Working through a minibinder for the beta subunit of nitrile hydratase

The surface that the binder covers is built mostly from helices of the target. Its middle is greasy, lined with leucine, isoleucine, valine and alanine side chains, and polar and charged residues lie among and around them. The target is nitrile hydratase subunit beta from Rhizobiaceae, possibly a single domain of it. Structures and binding changes alike are computed with a structure prediction model; nothing here is measured in a lab.

Target sequence: MNTANLQLEGLIMAVAAISDTLVAKGVVTHQEIAAALGQAERAVDRDNDHELSDSNRAATLFPIRVLLLANEAAQRGKTFTFSDYAELVGKLT

Starting binder sequence: SEEEESSEDKKTIYAVIAILSVVAALIARLMKKLDDDDGDDGEAKQIAKSLLQVVVNLLKAVLKKS

A model of the two together, with the target as the first chain:
Amino acid sequence: MNTANLQLEGLIMAVAAISDTLVAKGVVTHQEIAAALGQAERAVDRDNDHELSDSNRAATLFPIRVLLLANEAAQRGKTFTFSDYAELVGKLT
Amino acid sequence: SEEEESSEDKKTIYAVIAILSVVAALIARLMKKLDDDDGDDGEAKQIAKSLLQVVVNLLKAVLKKS
Repeated sequence: MNTANLQLEGLIMAVAAISDTLVAKGVVTHQEIAAALGQAERAVDRDNDHELSDSNRAATLFPIRVLLLANEAAQRGKTFTFSDYAELVGKLT
Repeated sequence: SEEEESSEDKKTIYAVIAILSVVAALIARLMKKLDDDDGDDGEAKQIAKSLLQVVVNLLKAVLKKS
């Protein structure tokens, strides 16, 4: 029923894994990833002068915030499930 | 001479570029599928659009370091 949502979850987590690989290989740091994701988060807020609904804003921020949390976990050598990150994003919005 | 380590790093960077490009294409294909469903997939489409922008930005960053 929710095949597209499952595919999207997989892609979000694939990006997190690739991002962690970039850090492990020394291409970027966790701090650089956090800064780039934070800039993307703030860019969504600045581009909100259009009448975007609260749900559209939350949907736009969702993958950014999942990836921010995944990056924080990776700094501690941990990886959680998508459901864990999604639950935390929902609690903080 | 120069360094074999640099050669392995370049192989890794090119592999990452290829993988990120494939991921970007998969996200774009998913967005097109969501458009064709004509349903309540607006949230999923917005999430996919945002994720695509993140991947594009990662590609740009990796290309600058290559």

The starting binder is a 66-residue minibinder that meets the target with two helices. On helix 1, I19 and L20 lie against the target's I18, L26 and I27 against its L11, and L30 against its A4, Q7 and L8. On helix 2, I47 covers the target's L8, A59, F62 and P63, while L51 reaches its L11, I12, V15 and P63. Polar contacts frame this core: the S50 side chain hydrogen-bonds to the backbone of the target's T60, and K65 forms a salt bridge with the target's E32. In each trial below, one or more swaps are made in the template, the best design so far. A variant replaces the template only if it is predicted to bind better.

Trial 1. The swap is I47Y, on helix 2. In the template, I47 rests on the target's L8, A59, F62 and P63, a nonpolar patch. Does I47Y make this binder a better predicted binder?

Result: No, a worse one, by prediction. Y47 touches the same four target residues, so the contacts do not explain the drop. One possibility is that the larger, rigid aromatic ring fits this patch less comfortably than isoleucine. The template is unchanged.

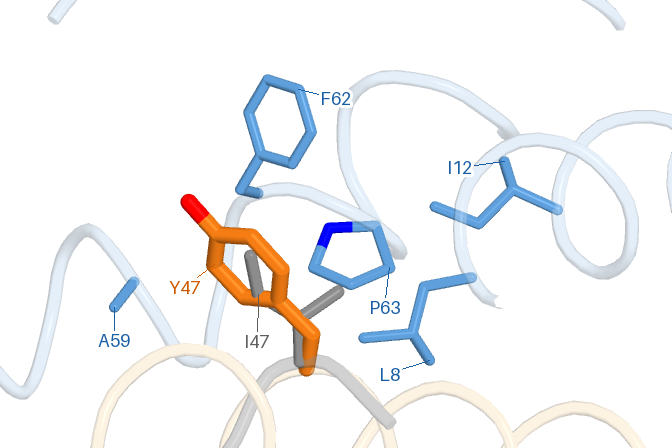
I47Y, with the old side chain in gray, the new one in orange and the target's L8, I12, A59, F62 and P63 in blue. Here and below, any dashes link polar atoms that lie close in one sampled model; the discussion ignores those that don't recur across predictions.

Trial 2. The swaps are I27L/I47L/K65F. I27 lies against the target's L11, and I47 against its L8, A59, F62 and P63. Near the end of helix 2, the K65 side chain hydrogen-bonds to the backbone of the target's V27, touches V27 and V28, and pairs with the target's E32. Should this variant be predicted to bind the target worse than the template?

Result: Yes, far worse. The model finds no placement it can trust, so there are no new contacts to read. Phenylalanine has no charge to offer the target's E32, which may be part of the loss, but three swaps arrive together and none can be singled out. The template stays.

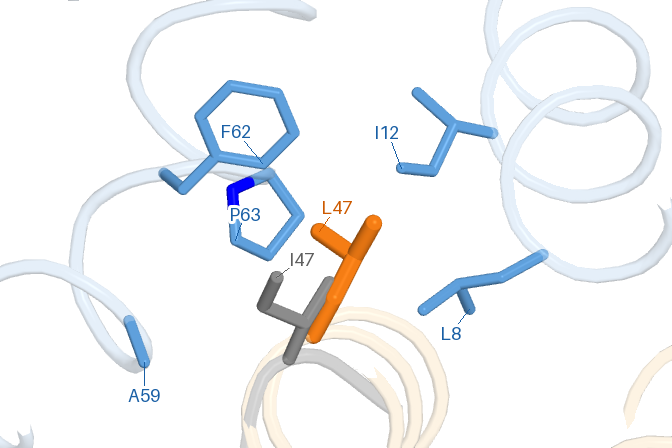
I47L, laid onto the earlier design's pose, with the target's L8, I12, A59, F62 and P63.

Trial 3. The swap is N57Q, on helix 2. N57 has no lasting contact with the target in the template. Is N57Q tolerated without loss of predicted affinity?

Result: Yes, and predicted affinity improves by a large margin. Q57 now rests on the target's A36, Q39 and A40. Glutamine keeps the amide of asparagine on a longer side chain, and that extra length probably lets it reach the target. Elsewhere, the binder's Q53 gains the target's V44 and its V62 gains the target's V27. This is a single swap, so the gain belongs to it. Q57 is carried forward in the template.

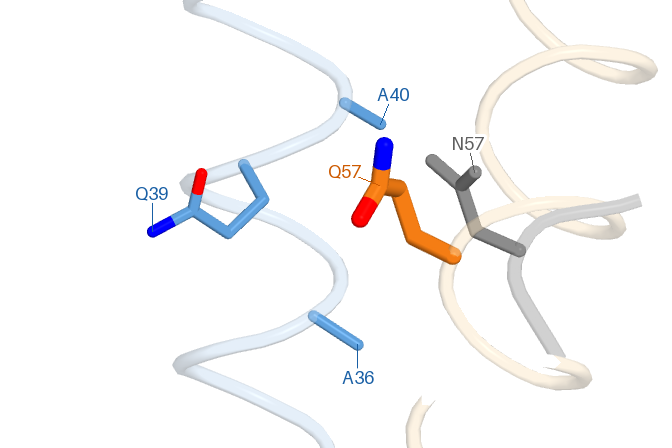
N57Q, with the target's A36, Q39 and A40.

Trial 4. The swaps are V16N/L34M/K65W. V16 sits on the target's L22, L34 only brushes the target's A4, and K65 touches the target's V28 while pairing with its E32. Does V16N/L34M/K65W make this binder a better predicted binder?

Result: No, a far worse one. N16 still touches the target's L22, M34 settles more firmly on A4, and the binder's I13 picks up the target's V27. W65, however, keeps no lasting contact. The lost salt bridge with the target's E32 is a likely cost, though the effects of the three swaps cannot be separated. The template stays as it was.

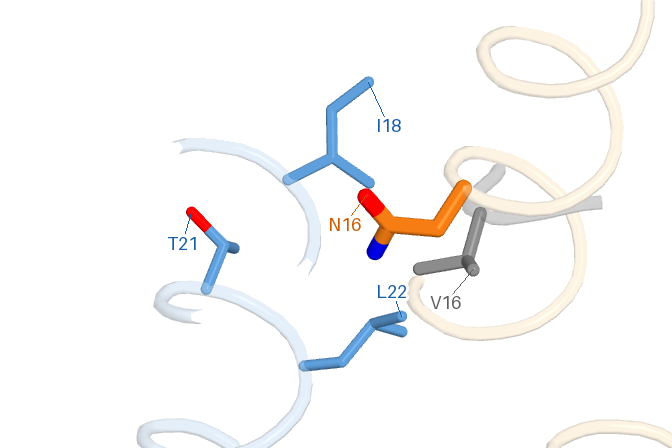
V16N, with the target's I18, T21 and L22.

Trial 5. The swaps are A48V/Q57K, both on helix 2. A48 makes only a light contact with the target's L8, whereas Q57 lies along the target's A36, Q39 and A40. Would we expect this variant to bind the target worse than the template?

Result: Yes, far worse by prediction. The complex no longer settles into a dependable arrangement, so the new contacts are unknown. Lysine puts a full charge where a neutral amide lay against two alanines, which may suit the spot less well. A48V may matter just as much. The template keeps A48 and Q57.

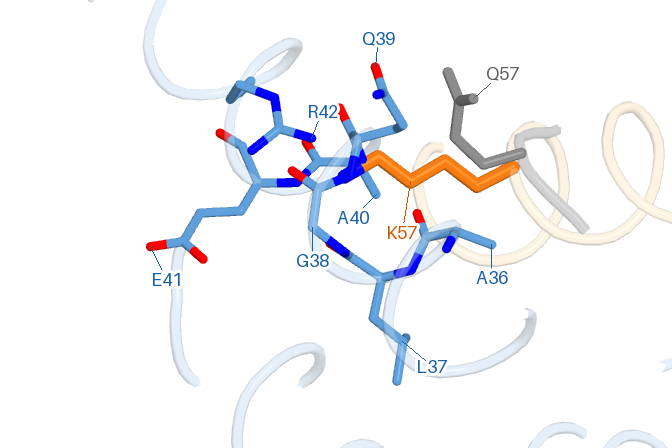
Q57K, laid onto the earlier design's pose, with the target's A36, L37, G38, Q39, A40, E41 and R42.

Trial 6. The swap is A44V, near the start of helix 2. A44 comes close to the target's N5 and L8 without resting firmly on either. Is A44V tolerated without loss of predicted affinity?

Result: No, predicted affinity falls a long way. V44 grazes the target's A4 as well as N5 and L8, and the binder's I47 still reaches the target's F62. More contact does not mean better binding here. The likely reason is crowding, since valine is bulkier than alanine and the helix already runs close to the target. The template does not change.

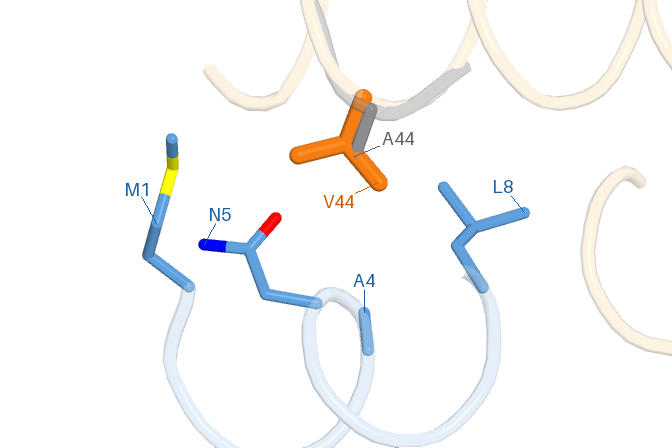
A44V, with the target's M1, A4, N5 and L8.

Trial 7. The swaps are K33P/E43L. K33, late in helix 1, lightly touches the target's Q7. E43, early in helix 2, lies on the target's A59. Does K33P/E43L make this binder a better predicted binder?

Result: No, a worse one. P33 has no lasting contact, while L43 stays on the target's A59. The binder's V54 gains the target's I64, but its I47 lets go of A59. Proline fits poorly within a helix, so K33P may disturb helix 1, although the pair is not tested apart. The template carries on unaltered.

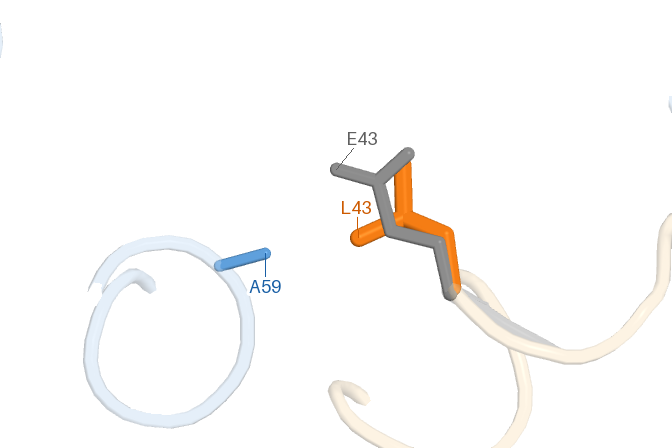
E43L, with the target's A59.

Trial 8. The swaps are L26E/Q53W. L26 packs against the target's L11 from helix 1. Q53 lies on the target's A40, A43 and V44 from helix 2. Is this variant likely to bind the target worse than the template?

Result: Yes, worse by prediction. E26 still touches the target's L11, but W53 holds only A40. Nearby, the binder's V54 loses the target's A40, and Q57 loses A36 and Q39. The bulky tryptophan may push its neighbours off the surface, and a charged glutamate is a poor partner for a leucine; the trial cannot say which counts more. The template is kept.

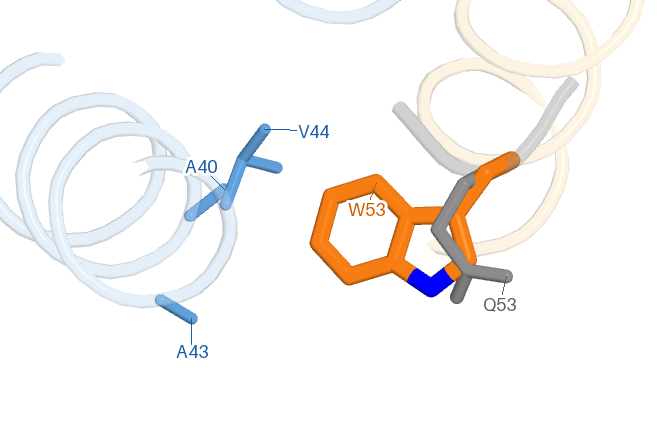
Q53W, with the target's A40, A43 and V44.

Trial 9. The swaps are G42E/Q46R, at the start of helix 2. G42 has no lasting contact with the target, and Q46 lies on the target's N56 and A59. Is G42E/Q46R tolerated without loss of predicted affinity?

Result: Yes, and predicted affinity even improves. R46 keeps the target's N56 and A59 and adds a salt bridge with the target's E51, opposite charges that probably help. E42 still touches nothing lasting on the target, but its share of the gain is not isolated. The template now carries E42 and R46 along with Q57.

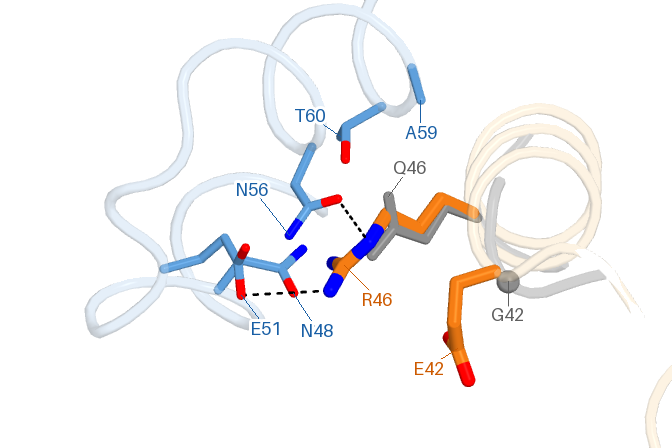
Q46R and G42E, with the target's N48, E51, N56, A59 and T60.

Trial 10. The swap is A44V once more, now in the template with E42 and R46. As before, A44 runs close to the target's N5 and L8. Does A44V make this binder a better predicted binder in its new surroundings?

Result: No, a far worse one again. V44 grazes the target's A4, N5 and L8, and the binder's V62 loses the target's V27. The same swap fails in two templates, which supports the inference that there is little room here for a larger side chain. A44 stays in the template.

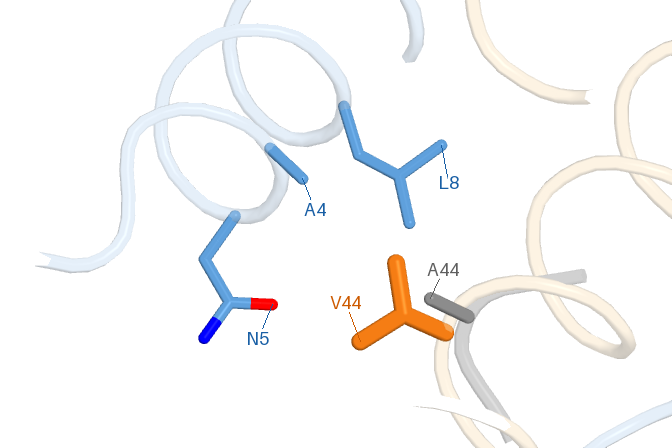
A44V in the newer template, with the target's A4, N5 and L8.

Trial 11. The swap is K33H, on helix 1. In this template K33 has no lasting contact with the target. Should the K33H variant be predicted to bind worse than the template?

Result: Yes, worse. H33 makes no lasting contact either, so the interface offers no explanation. The template retains K33.

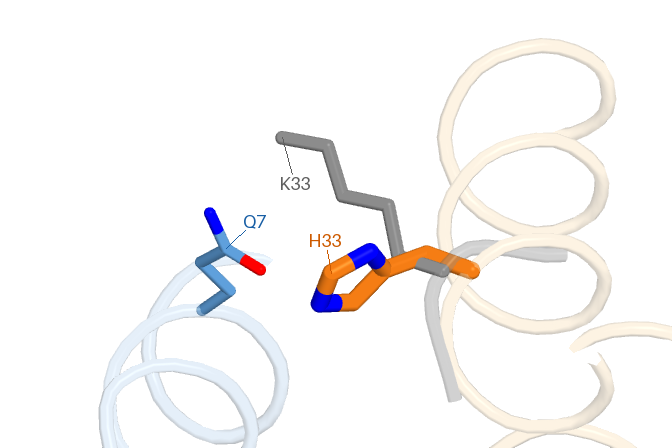
K33H, with the target's Q7.

Trial 12. The swaps are L30R/I47T. L30 covers the target's A4, Q7 and L8 from helix 1, and I47 covers its L8, A59, F62 and P63 from helix 2. Are these swaps tolerated without loss of predicted affinity?

Result: No, predicted affinity drops sharply. R30 gains a hydrogen bond to the target's Q7 but keeps only L8 besides. T47 holds the target's L8 and P63 and gives up A59 and F62. Both swaps trade nonpolar cover for polarity on a greasy patch, which probably costs more than one hydrogen bond returns. The template is untouched.

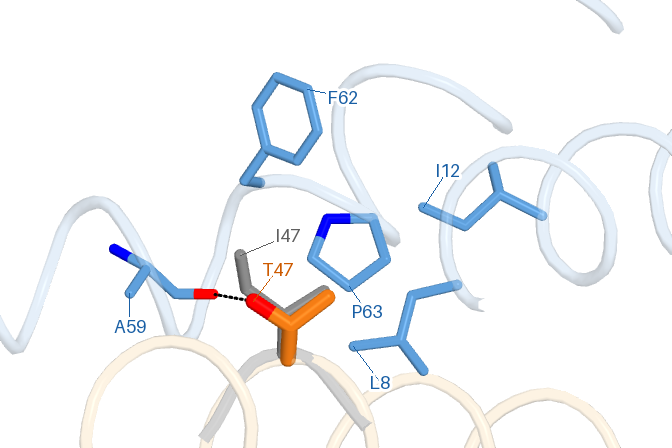
I47T, with the target's L8, I12, A59, F62 and P63.

Trial 13. The swap is L58V, on helix 2. L58 lightly touches the target's V15, S19, I33 and A36. Does L58V make this binder a better predicted binder?

Result: No, a far worse one. The predicted complex loses its definition, and no contact of V58 can be relied on. Valine is shorter than leucine, so it may fill this space less well. With only one swap made, the loss is due to L58V. The template holds on to L58.

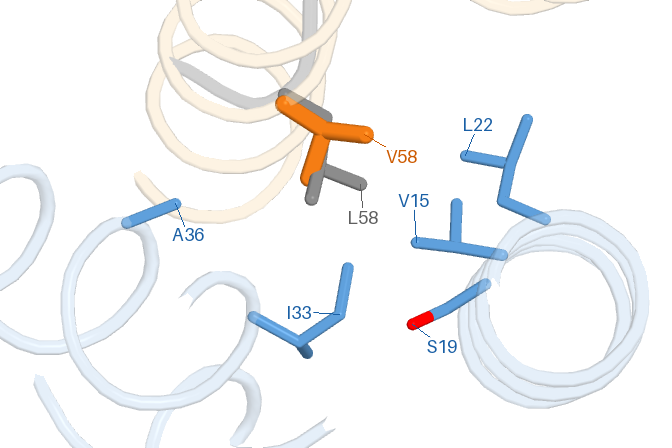
L58V, with the target's V15, S19, L22, I33 and A36.

Trial 14. The swap is L20A, on helix 1. L20 rests on the target's I18. Would this variant be expected to bind the target worse than the template?

Result: Yes, far worse. A20 scarcely reaches the target's I18, and a new contact between the binder's I13 and the target's V27 does not make up for it. The likely reason is lost nonpolar bulk. L20 remains in the template.

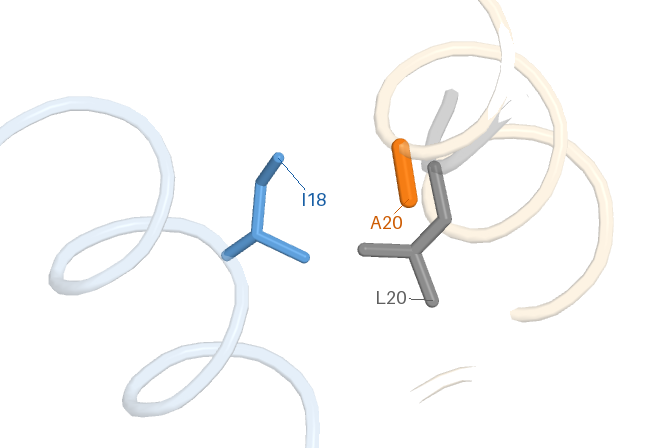
L20A, with the target's I18.

Trial 15. The swaps are L20V/L51M. L20 rests on the target's I18, and L51 reaches the target's L11, I12, V15 and P63 in the middle of the interface. Are they tolerated without loss of predicted affinity?

Result: No, most of the predicted affinity goes. No reliable arrangement of the two chains emerges. Both new residues are nonpolar, so polarity is not the trouble; changed shape in a packed core may be, and the two swaps cannot be told apart. The template keeps both leucines.

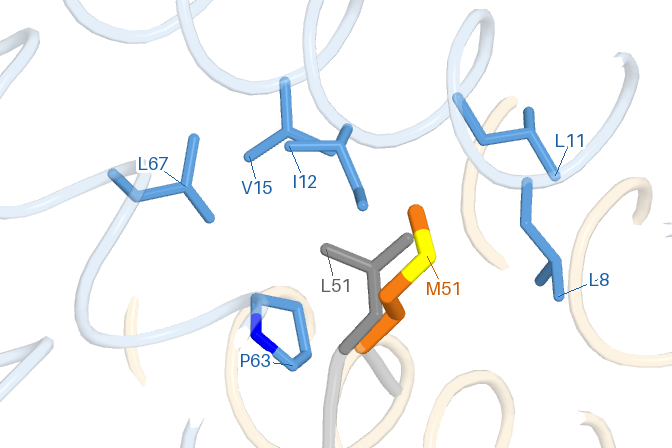
L51M, with the target's L8, L11, I12, V15, P63 and L67.

Trial 16. The swaps are A48R/Q53D/V62L. A48 brushes the target's L8, Q53 lies on its A40, A43 and V44, and V62 touches its L22 and V27. Does this combination make a better predicted binder?

Result: No, a far worse one, with no trustworthy placement on the target. A large, charged arginine in place of a small alanine beside the target's L8 is one plausible cause, but the other two swaps may share the blame. The template stands.

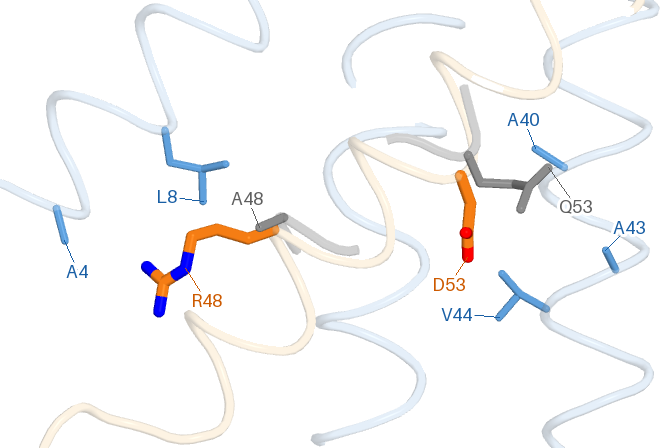
Q53D and A48R, with the target's A4, L8, A40, A43 and V44.

Trial 17. The swaps are E2A/I47K. E2, near the start of the chain, has no lasting contact with the target. I47 still covers the target's L8, A59, F62 and P63. Should we expect this variant to bind worse than the template?

Result: No, it is predicted to bind better. K47 touches the same four target residues as I47, so the contact list does not account for the gain. Lysine's long, flexible chain is largely nonpolar before its charged end, which may let it cover the patch while the charge stays in water. E2A is not tested alone. A2 and K47 join the template.

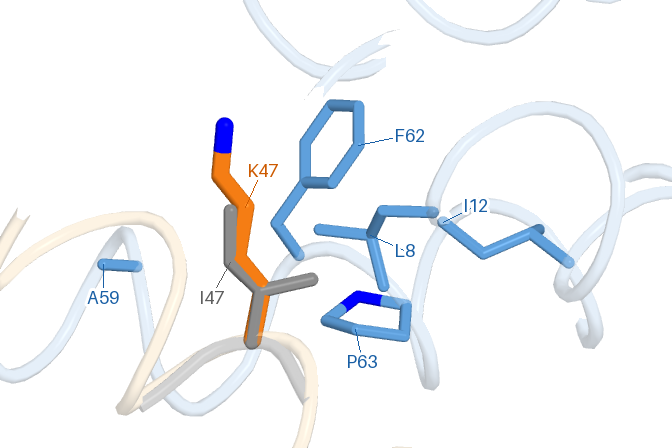
I47K, with the target's L8, I12, A59, F62 and P63.

Trial 18. The swaps are V16A/Q53E/A61V. V16 sits on the target's L22, Q53 lies on its A40, A43 and V44, and A61 has no lasting contact. Is this set tolerated without loss of predicted affinity?

Result: Yes, and predicted affinity improves. A16 stays on the target's L22, and E53 keeps all three of its contacts, though its negative charge lies close to that of the target's D47. V61 now touches the target's E32, and the binder's T12 touches its K25. The added contacts may outweigh the like charges, but no single swap earns the credit. All three enter the template.

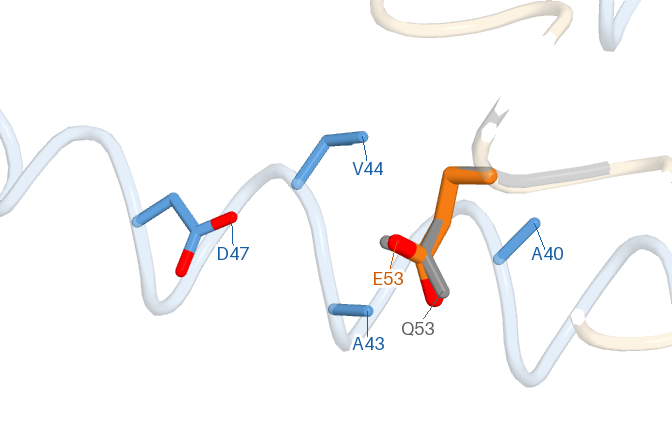
Q53E, with the target's A40, A43, V44 and D47.

This last template is the best design overall, predicted to bind far better than the start. It differs from the start by E2A, V16A, G42E, Q46R, I47K, Q53E, N57Q and A61V.

Final binder sequence: SAEEESSEDKKTIYAAIAILSVVAALIARLMKKLDDDDGDDEEAKRKAKSLLEVVVQLLKVVLKKS

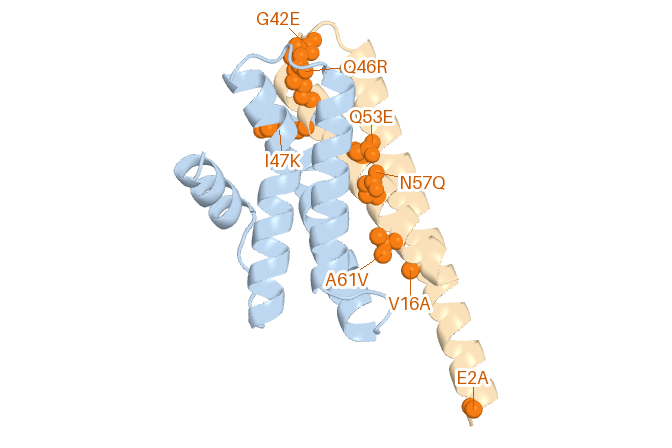
The whole final complex, with the target in pale blue, the binder in pale orange and the side chains that differ from the start as orange spheres.

What does this target want from a binder? The predictions favor a nonpolar core on two helices. On helix 1, leucine at position 20 suits the target's I18, and the loss with alanine is clear because that swap is tested alone. Leucines at 26 and 30, facing the target's L11 and its A4, Q7 and L8, also look worth keeping, though their charged replacements are tried only alongside other swaps. On helix 2, L51 fills the middle of the site, and L58 matters despite its light contacts.

Small size matters too. Position 44 favors alanine over valine in both templates tested, and 48 probably favors alanine as well. At 16, alanine is accepted beside the target's L22 within a winning set.

Around the core, longer polar side chains do well. Glutamine at 57 is the clearest case, reaching the target's A36, Q39 and A40. Arginine at 46 can meet the target's N56, A59 and E51, and lysine at 65 can pair with its E32. Position 47 needs a side chain that covers the target's L8, A59, F62 and P63; lysine appears in a better design, while tyrosine alone does worse. At 53, glutamine and glutamate both keep their contacts, while tryptophan loses some.

The predictions advise against added bulk where the helix runs close, shortened leucines in the core, and aromatic replacements for K65. They also favor leaving K33 alone, for reasons the contacts do not show.